# Reshaping a minibinder against a PIN-family toxin

The target was a putative toxin-antitoxin system toxin component of the PIN family, from Owenweeksia hongkongensis, possibly a single domain of it.

Target sequence: MRIVVDTNIWISFIISKKLEAFSNNVRVSSIQLLLSKQMIQEVFSTAVRPKFHSVINNADILLLRFIFSKNGVLIDVNEVVSVCRDPKDDFLLSLALSGKADYLITGDKDLLVLNNISETRIITYSEWLKLNDK

Starting minibinder, 82 residues: GIVPVTIREPYEDFAVKVAERMGVPYEVKDGKVTLYLDEDEVEEEKNPQLYELLRRLFSPLGLSERQFRVLFYFVVRYLYQF

The two are predicted to dock like this:
């Protein structure tokens, strides 16, 4: 199973201390995390911003690196779309298309309203949990 | 001395990545990866929170405390270079 996880969902996992639980879910389900250089850079640059210094520590950063290294698949984004009001949302869709994702996990209402793009379903993390019976 | 650590699913591909990046001798046999880790390279643990997190994640492998302590050191060094 091939999935894209929105940058904001990664940050939320760290802050809410759900990252370990997600790592276990991905481990037992043989899930491939579709990543690009741009997404990796954005996630880690966001995680180290001063406003997160009291809630995101070095162990969180290293755990995220572990998850990306273990389950990550680096995608060359070669299918580019321009359908969203926010160009950042277009990048997530472009990654999902280029990587042939089964799911795009996001909380962004502008993405969720699309329901899908090509073969990729766009769902919330709550919907993801129900599909994986966790 | 050398501590052999045998890694099976779902961690075998990750074990190869660690071994190749860190220059650790390894072999692949019957879908399992054995790392030959030099215990003399291991330094004092400086990240006890991550140690416990990874111990829980790797618990299905059934490693001894000695095997996990040595593996953890090389994994963390690899993660700093990621």
């Amino acid at each position: 199973m091939r999935i894209v996880v929105d940058t904001n969902i990664w940050i939320s996992f760290i802050i809410s201390k759900k990252l370990e639980a997600f790592s276990n879910n991905v481990r037992v389900s043989s899930i491939q995390l579709l990543l690009s250089k741009q997404m990796i850079q954005e996630v880690f640059s966001t995680a180290v911003r001063p406003k997160f210094h009291s809630v995101i520590n070095n162990a969180d950063i290293l755990l995220l690196r572990f998850i990306f290294s273990k389950n990550g698949v680096l995608i060359d984004v070669n299918e580019v779309v321009s359908v969203c009001r926010d160009p950042k949302d277009d990048f997530l869709l472009s990654l999902a298309l280029s990587g042939k994702a089964d799911y795009l996990i996001t909380g962004d209402k502008d993405l969720l309203v699309l329901n899908n793009i090509s073969e990729t379903r766009i769902i919330t993390y709550s919907e993801w949990l129900k599909l994986n019976d966790k | 001395g050398i501590v052999p650590v045998t890694i099976r699913e779902p961690y075998e591909d990750f074990a190869v990545k660690v071994a190749e990046r860190m220059g650790v001798p390894y072999e692949v046999k019957d879908g399992k990866v054995t790392l030959y880790l030099d215990e003399d390279e291991v330094e004092e643990e400086k990240n006890p929170q991550l140690y416990e997190l990874l111990r829980r994640l790797f618990s299905p492998l059934g490693l001894s405390e000695r095997q996990f302590r040595v593996l953890f050191y090389f994994v963390v060094r690899y993660l700093y270079q990621f």

The site was mostly helical. It centered on the target's stretch from Asn57 to Lys70, where the greasy Leu62, Leu63 and Phe66 sat among polar neighbors such as Arg65 and Ser69, with Glu20 and Arg27 also in reach. The binder met it with three helices and nearby loops.

All structures and binding outcomes here were computed, and none was tested by experiment. Each candidate was compared with the baseline, the best design up to that point.

## 1. L50R+F58K

L50R+F58K was predicted to bind far worse. In the binder's second helix, Leu50 had rested against the target's Leu62 and Leu63, and Phe58 against its Phe66. The candidate found no reliable binding position, plausibly because positive charges suit this greasy surface poorly.

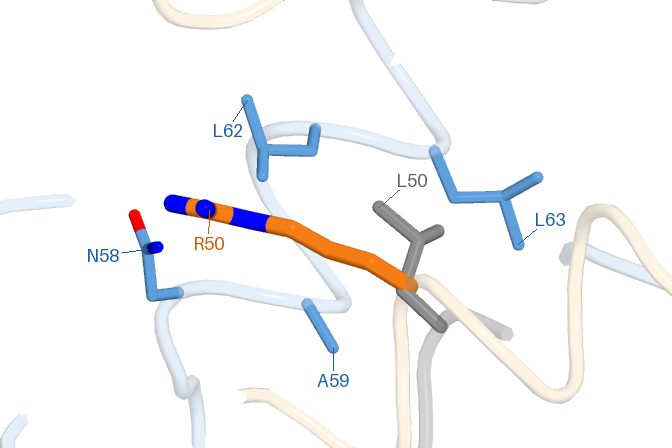
L50R, laid onto the earlier design's pose near the target's Asn58, Ala59, Leu62 and Leu63, with the old side chain gray, the new one orange and target residues blue. Throughout, dashed lines are the polar contacts of just the one model drawn; the text goes by what most predictions agree on, which may be fewer bonds.

## 2. L50A+Y78Q

L50A+Y78Q was predicted to be tolerated, and the baseline stood. The binder's small Ala50 only grazed the target's Leu62, while Gln78, in helix 3, preserved the tyrosine's hydrogen bond to target Ser69. Hydrogen bonds lost from binder Gln49 and Tyr80 may have been offset by new ones from Lys17 and Arg21.

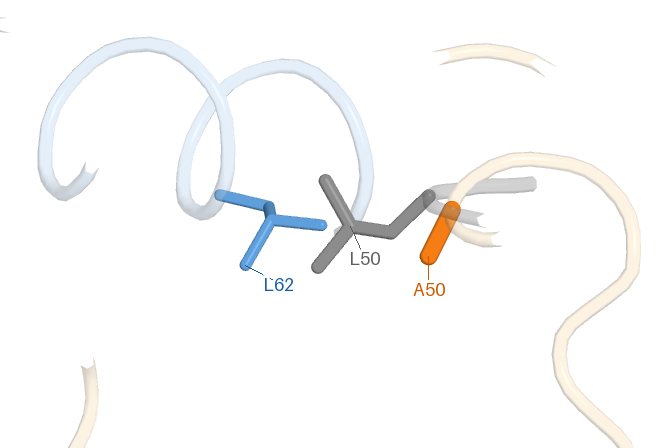
L50A beside the target's Leu62, with the old binder laid onto the new pose.

## 3. L50Y

L50Y was predicted to strengthen binding and became the baseline. The binder's Tyr50 gave up the target's Leu63 but kept Leu62 and reached Asn58 and Ala59, while binder Leu53 took over Leu63. A longer side chain with a polar tip may suit this border between greasy and polar surface.

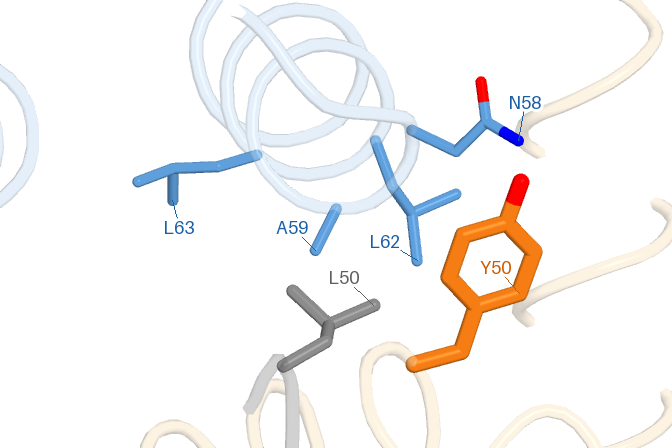
L50Y with the target's Asn58, Ala59, Leu62 and Leu63.

## 4. F14W+L79M

F14W+L79M was computed to be highly unfavorable. The binder's Phe14, in helix 1, had touched the target's Phe66 and Lys70, and Leu79, in helix 3, its Leu62, Arg65 and Phe66. Both replacements were hydrophobic, yet no convincing complex emerged, suggesting that shape mattered at one or both positions.

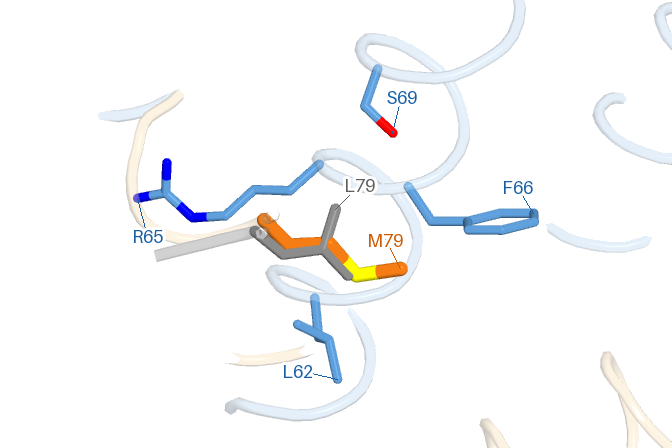
L79M near the target's Leu62, Arg65, Phe66 and Ser69.

## 5. L53V+Y80F

With L53V+Y80F, the design was predicted to bind worse. The binder's Val53, in helix 2, traded the target's Leu63 for Ala59, while Phe80, in helix 3, settled against Leu62 and Arg65, improving on the tyrosine's glancing contact. Valine's shorter reach and weaker helix preference offer a possible explanation.

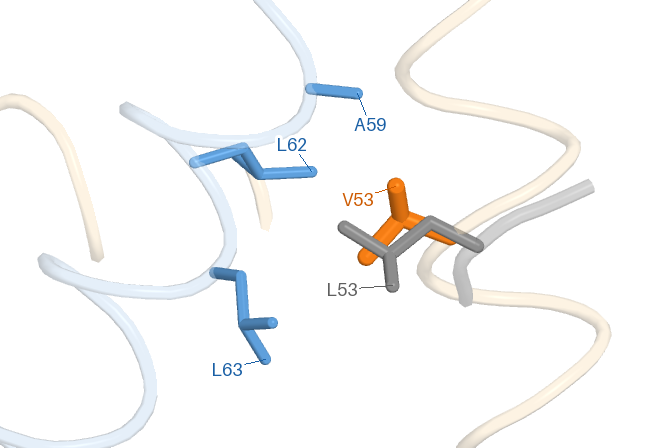
L53V with the target's Ala59, Leu62 and Leu63.

## 6. S64T+Y80R

S64T+Y80R was predicted to be advantageous, and both replacements were carried forward. The binder's loop position 64 had no lasting target contact either way, and Arg80 merely brushed target Arg65, as the tyrosine had. The contacts did not explain the gain.

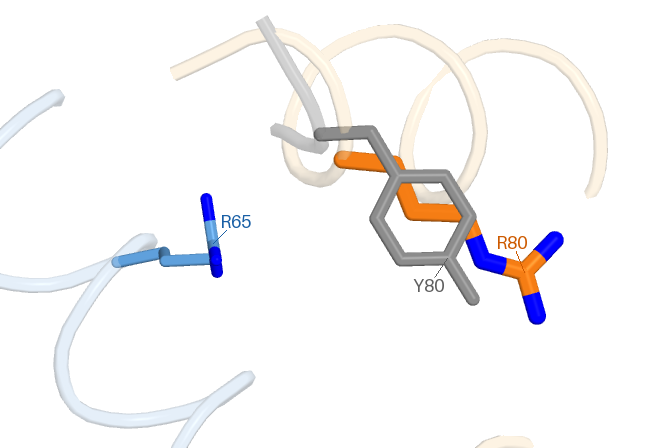
Y80R beside the target's Arg65.

## 7. F14L+F82L

F14L+F82L was predicted to weaken binding sharply. The binder's terminal Phe82 had lain against the target's Ile40, Phe68 and Ser69, whereas Leu82 retained only the backbone hydrogen bond to Arg65. Binder Leu14 kept target Phe66 but exchanged Lys70 for Ser69. Leucine probably could not cover the same ground as a broad aromatic ring at one or both positions.

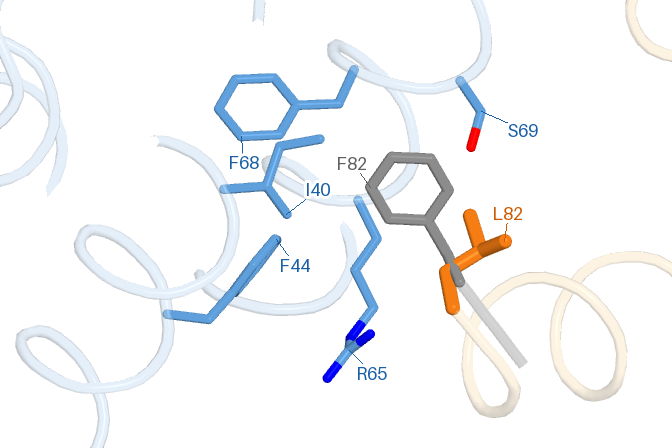
F82L with the target's Ile40, Phe44, Arg65, Phe68 and Ser69.

## 8. N47D+Q49K+Y50E

N47D+Q49K+Y50E was predicted to bind better and became the baseline. The binder's loop residue Asp47 turned a faint contact with target Asn58 into a hydrogen bond, and Lys49, in helix 2, leaned on target Asn57. Binder Glu50 covered the target's Asn58, Ala59 and Leu62 just as tyrosine had, so a ring seemed unnecessary. The two asparagines may welcome polar partners, though no single replacement could be credited.

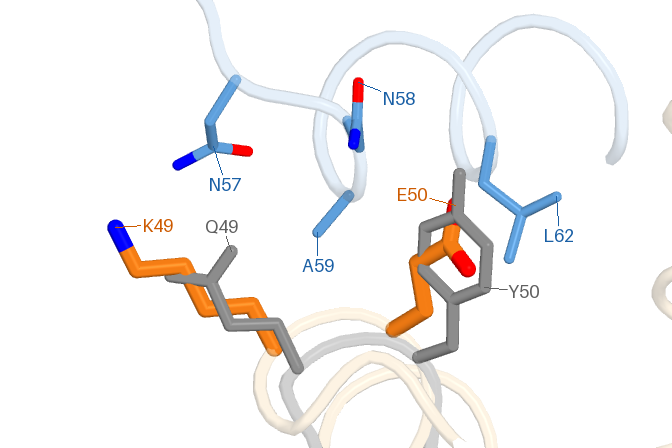
Y50E and Q49K with the target's Asn57, Asn58, Ala59 and Leu62.

## 9. F14Y+L53R+R80N

F14Y+L53R+R80N was predicted to be severely damaging, and the binder had no dependable placement. Its Arg80 had hardly engaged the target, so the likelier causes were a hydroxyl added where Phe14 met target Phe66 and Lys70, or a charge where Leu53 met target Ala59 and Leu63.

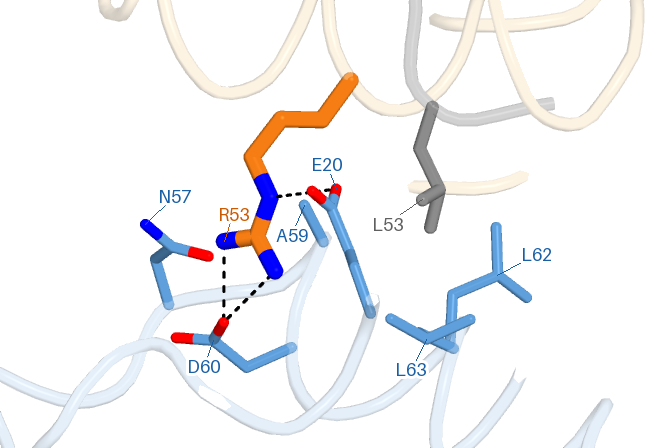
L53R near the target's Glu20, Asn57, Ala59, Asp60, Leu62 and Leu63.

## 10. P10D+D13E

P10D+D13E was computed to be favorable and joined the baseline. The binder's loop residue Asp10 kept the backbone hydrogen bond to target Lys70 but lost proline's contact with Arg27. Position 13, in helix 1, made no steady target contact before or after. Elsewhere, binder Phe82 gained packing against target Arg65, and Asp47 lost its hydrogen bond. Aspartate may complement the nearby positive charges, or glutamate may favor the helix, but the contacts left the cause open.

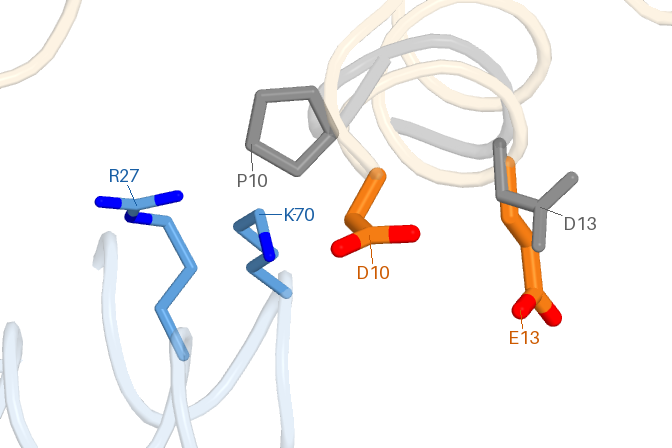
P10D and D13E with the target's Arg27 and Lys70.

## 11. Y78F

Y78F was predicted to leave binding about the same, so tyrosine stayed. Without a hydroxyl, the binder's Phe78 rested against target Ser69 instead of hydrogen bonding to it. That bond appeared dispensable, at least with a ring still in contact.

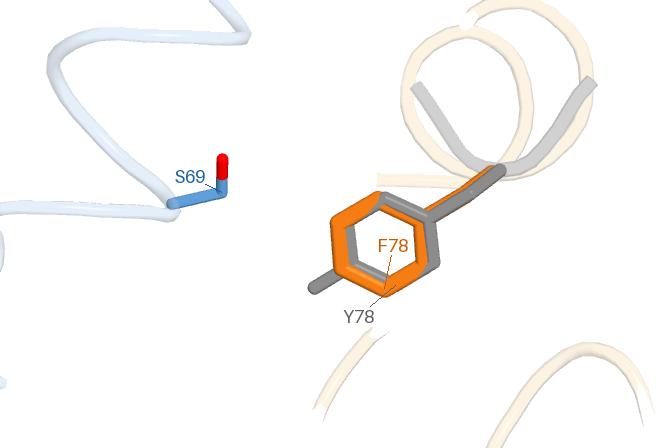
Y78F beside the target's Ser69.

## 12. D10F+K49Q

D10F+K49Q was computed to be neutral and was not kept. The binder's Phe10 added packing against the target's Arg27 and Val28 while retaining the backbone bond to Lys70. Binder Gln49, like the lysine by this stage, only skimmed target Asn57 and Ala59. Extra contact at the rim brought no evident net benefit.

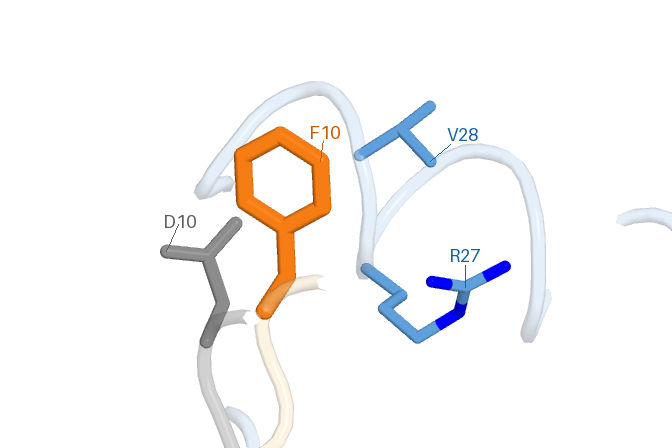
D10F with the target's Arg27 and Val28.

## 13. R80K

R80K was predicted to be tolerated, without displacing the baseline. The binder's Lys80 kept the positive charge and lay against target Leu62, but binder Phe82 lost its packing on target Arg65. The two shifts may have cancelled.

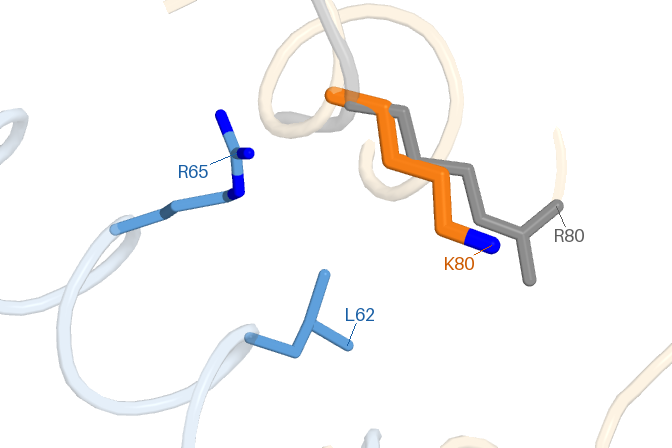
R80K with the target's Leu62 and Arg65.

## 14. K49E

For K49E, predicted binding hardly moved, and lysine remained. The binder's Glu49 formed a hydrogen bond to target Asn57, replacing a marginal contact. An exposed bond like this competes with water, which may be why it added so little.

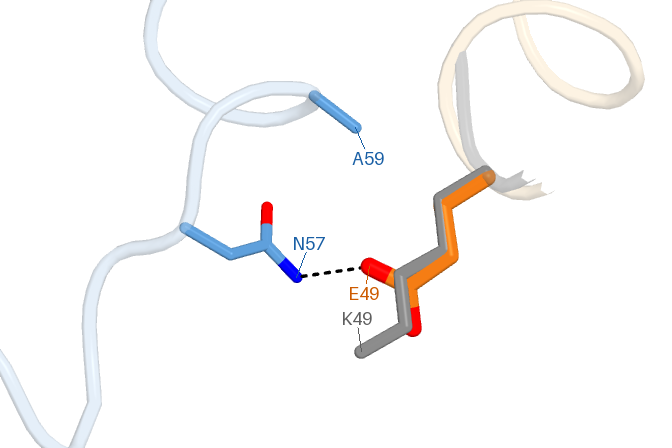
K49E with the target's Asn57 and Ala59.

## 15. L79S+F82L

L79S+F82L was predicted to bind much worse. The binder's Ser79 lost the target's Leu62 and Phe66, and Leu82 lost its Phe68 and Ser69. Both still touched target Arg65 and made backbone hydrogen bonds to it, which apparently could not compensate for the missing hydrophobic coverage.

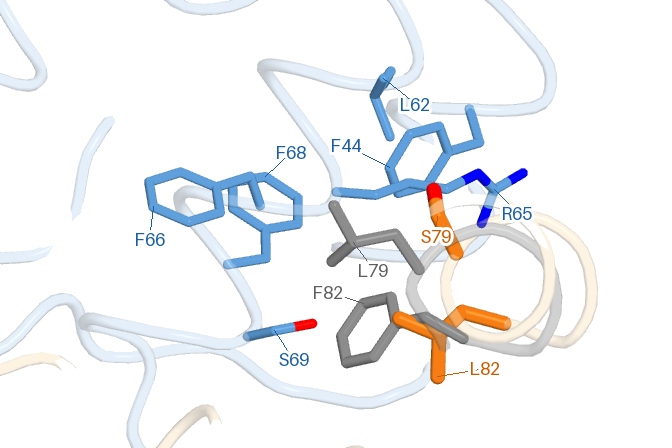
F82L and L79S with the target's Phe44, Leu62, Arg65, Phe66, Phe68 and Ser69.

## 16. K49L

K49L was computed to make little difference and was set aside. The binder's Leu49 stayed at the fringe of target Asn57 and Ala59, as lysine had. Positive, negative and greasy side chains had now fared alike here, consistent with a largely exposed position.

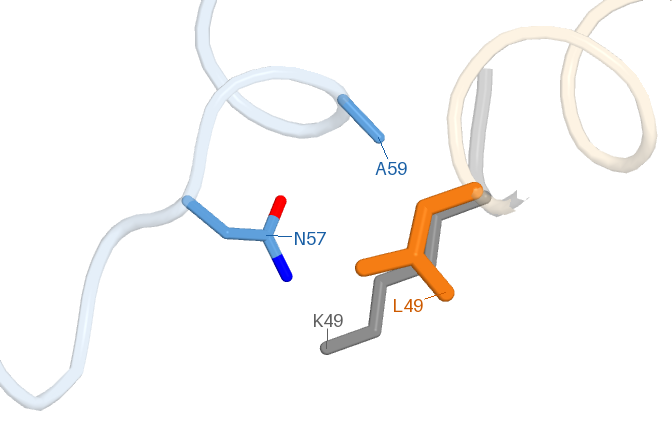
K49L with the target's Asn57 and Ala59.

## 17. Y11S+K17E+R80E

Y11S+K17E+R80E was predicted to weaken binding. In the binder's first helix, Tyr11 had spanned the target's Arg27, Phe66 and Lys70, but Ser11 offered only a hydrogen bond to Lys70. Binder Glu17 lost lysine's bond to the backbone of target Ser69, as expected of a side chain that cannot donate to a carbonyl. Binder Glu80 remained peripheral, so the helix 1 losses seemed the likelier cause.

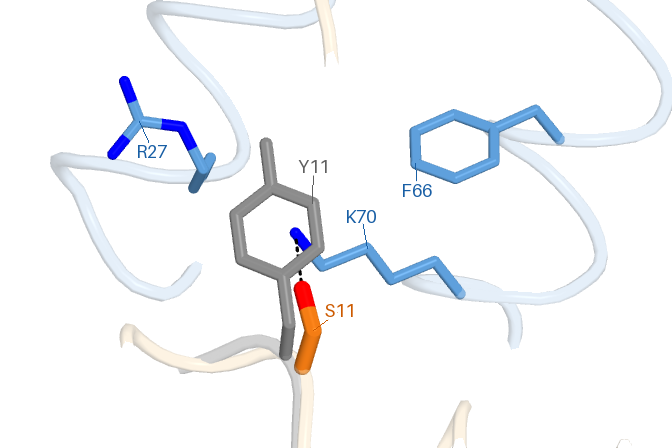
Y11S with the target's Arg27, Phe66 and Lys70.

## 18. E50V+L53V

E50V+L53V was computed to be unfavorable. The binder's Val50 fell short of target Asn58, and Val53 kept target Leu63 but lost Ala59. Short, branched side chains may have thinned helix 2's coverage of the target, and valine at 53 had also figured in candidate 5's predicted decline.

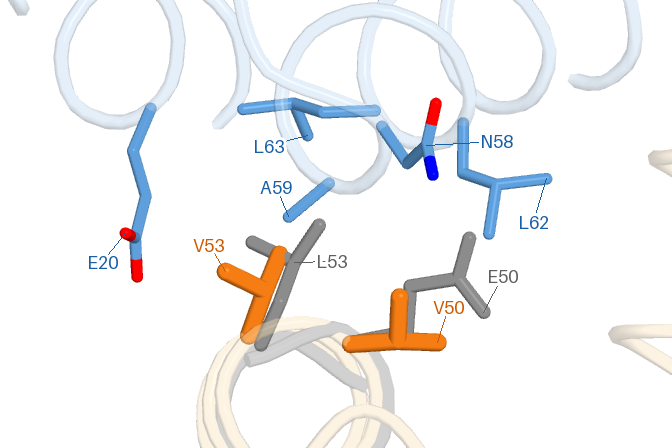
E50V and L53V with the target's Glu20, Asn58, Ala59, Leu62 and Leu63.

## 19. D47T+F58N

D47T+F58N was predicted to be strongly damaging. Neither new binder residue held a steady target contact. Asp47 had only grazed target Asn58, whereas Phe58 had packed against target Phe66, making the lost ring the more probable cause. Candidate 1 had also removed it, though again alongside another replacement.

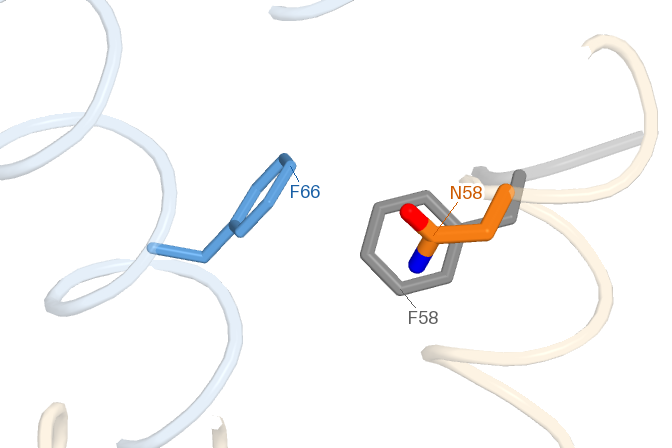
F58N beside the target's Phe66.

## What this target wants from a binder

The best design was the baseline established by candidate 10. It differed from the start by P10D+D13E+N47D+Q49K+L50E+S64T+Y80R and was predicted to bind far better, with a confidently modelled interface.

Final sequence: GIVPVTIREDYEEFAVKVAERMGVPYEVKDGKVTLYLDEDEVEEEKDPKEYELLRRLFSPLGLTERQFRVLFYFVVRYLRQF

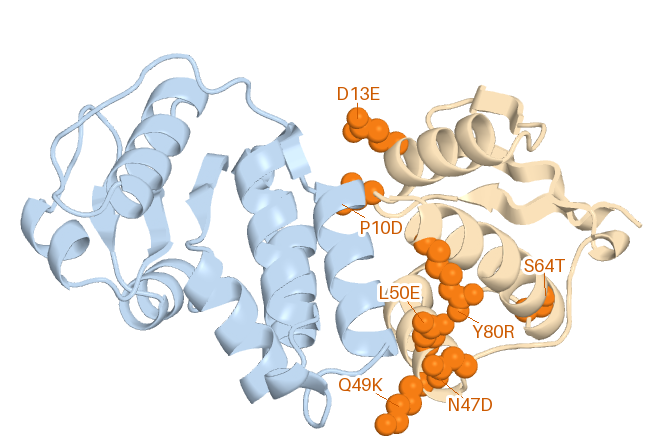
The final complex, with the target pale blue, the binder pale orange and side chains that differ from the start shown as orange spheres.

The predictions favored hydrophobic coverage of the target's Leu62, Leu63 and Phe66. The binder supplied it through aromatic Tyr11, Phe14 and Phe58 and through Leu53, Leu54, Leu57 and Leu79, while Phe82 extended it to target Phe68. Binder Lys17 bonded to the backbone of target Ser69, and Arg56 formed a salt bridge with target Glu20, although that bridge, Leu54 and Leu57 were never varied.

At binder position 50, the predictions favored a long, polar-tipped side chain, tyrosine or glutamate, reaching the target's Asn58, Ala59 and Leu62. There was more freedom at binder positions 10, 49 and 78, and arginine and lysine served equally at 80. Extra contacts at the rim did little on their own.

The changes to avoid were shrinking or adding polarity to the hydrophobic core, and even close substitutes were risky. Every candidate that altered binder position 14, 53, 58, 79 or 82 was predicted to bind worse, though each carried several replacements, so the individual costs remained uncertain.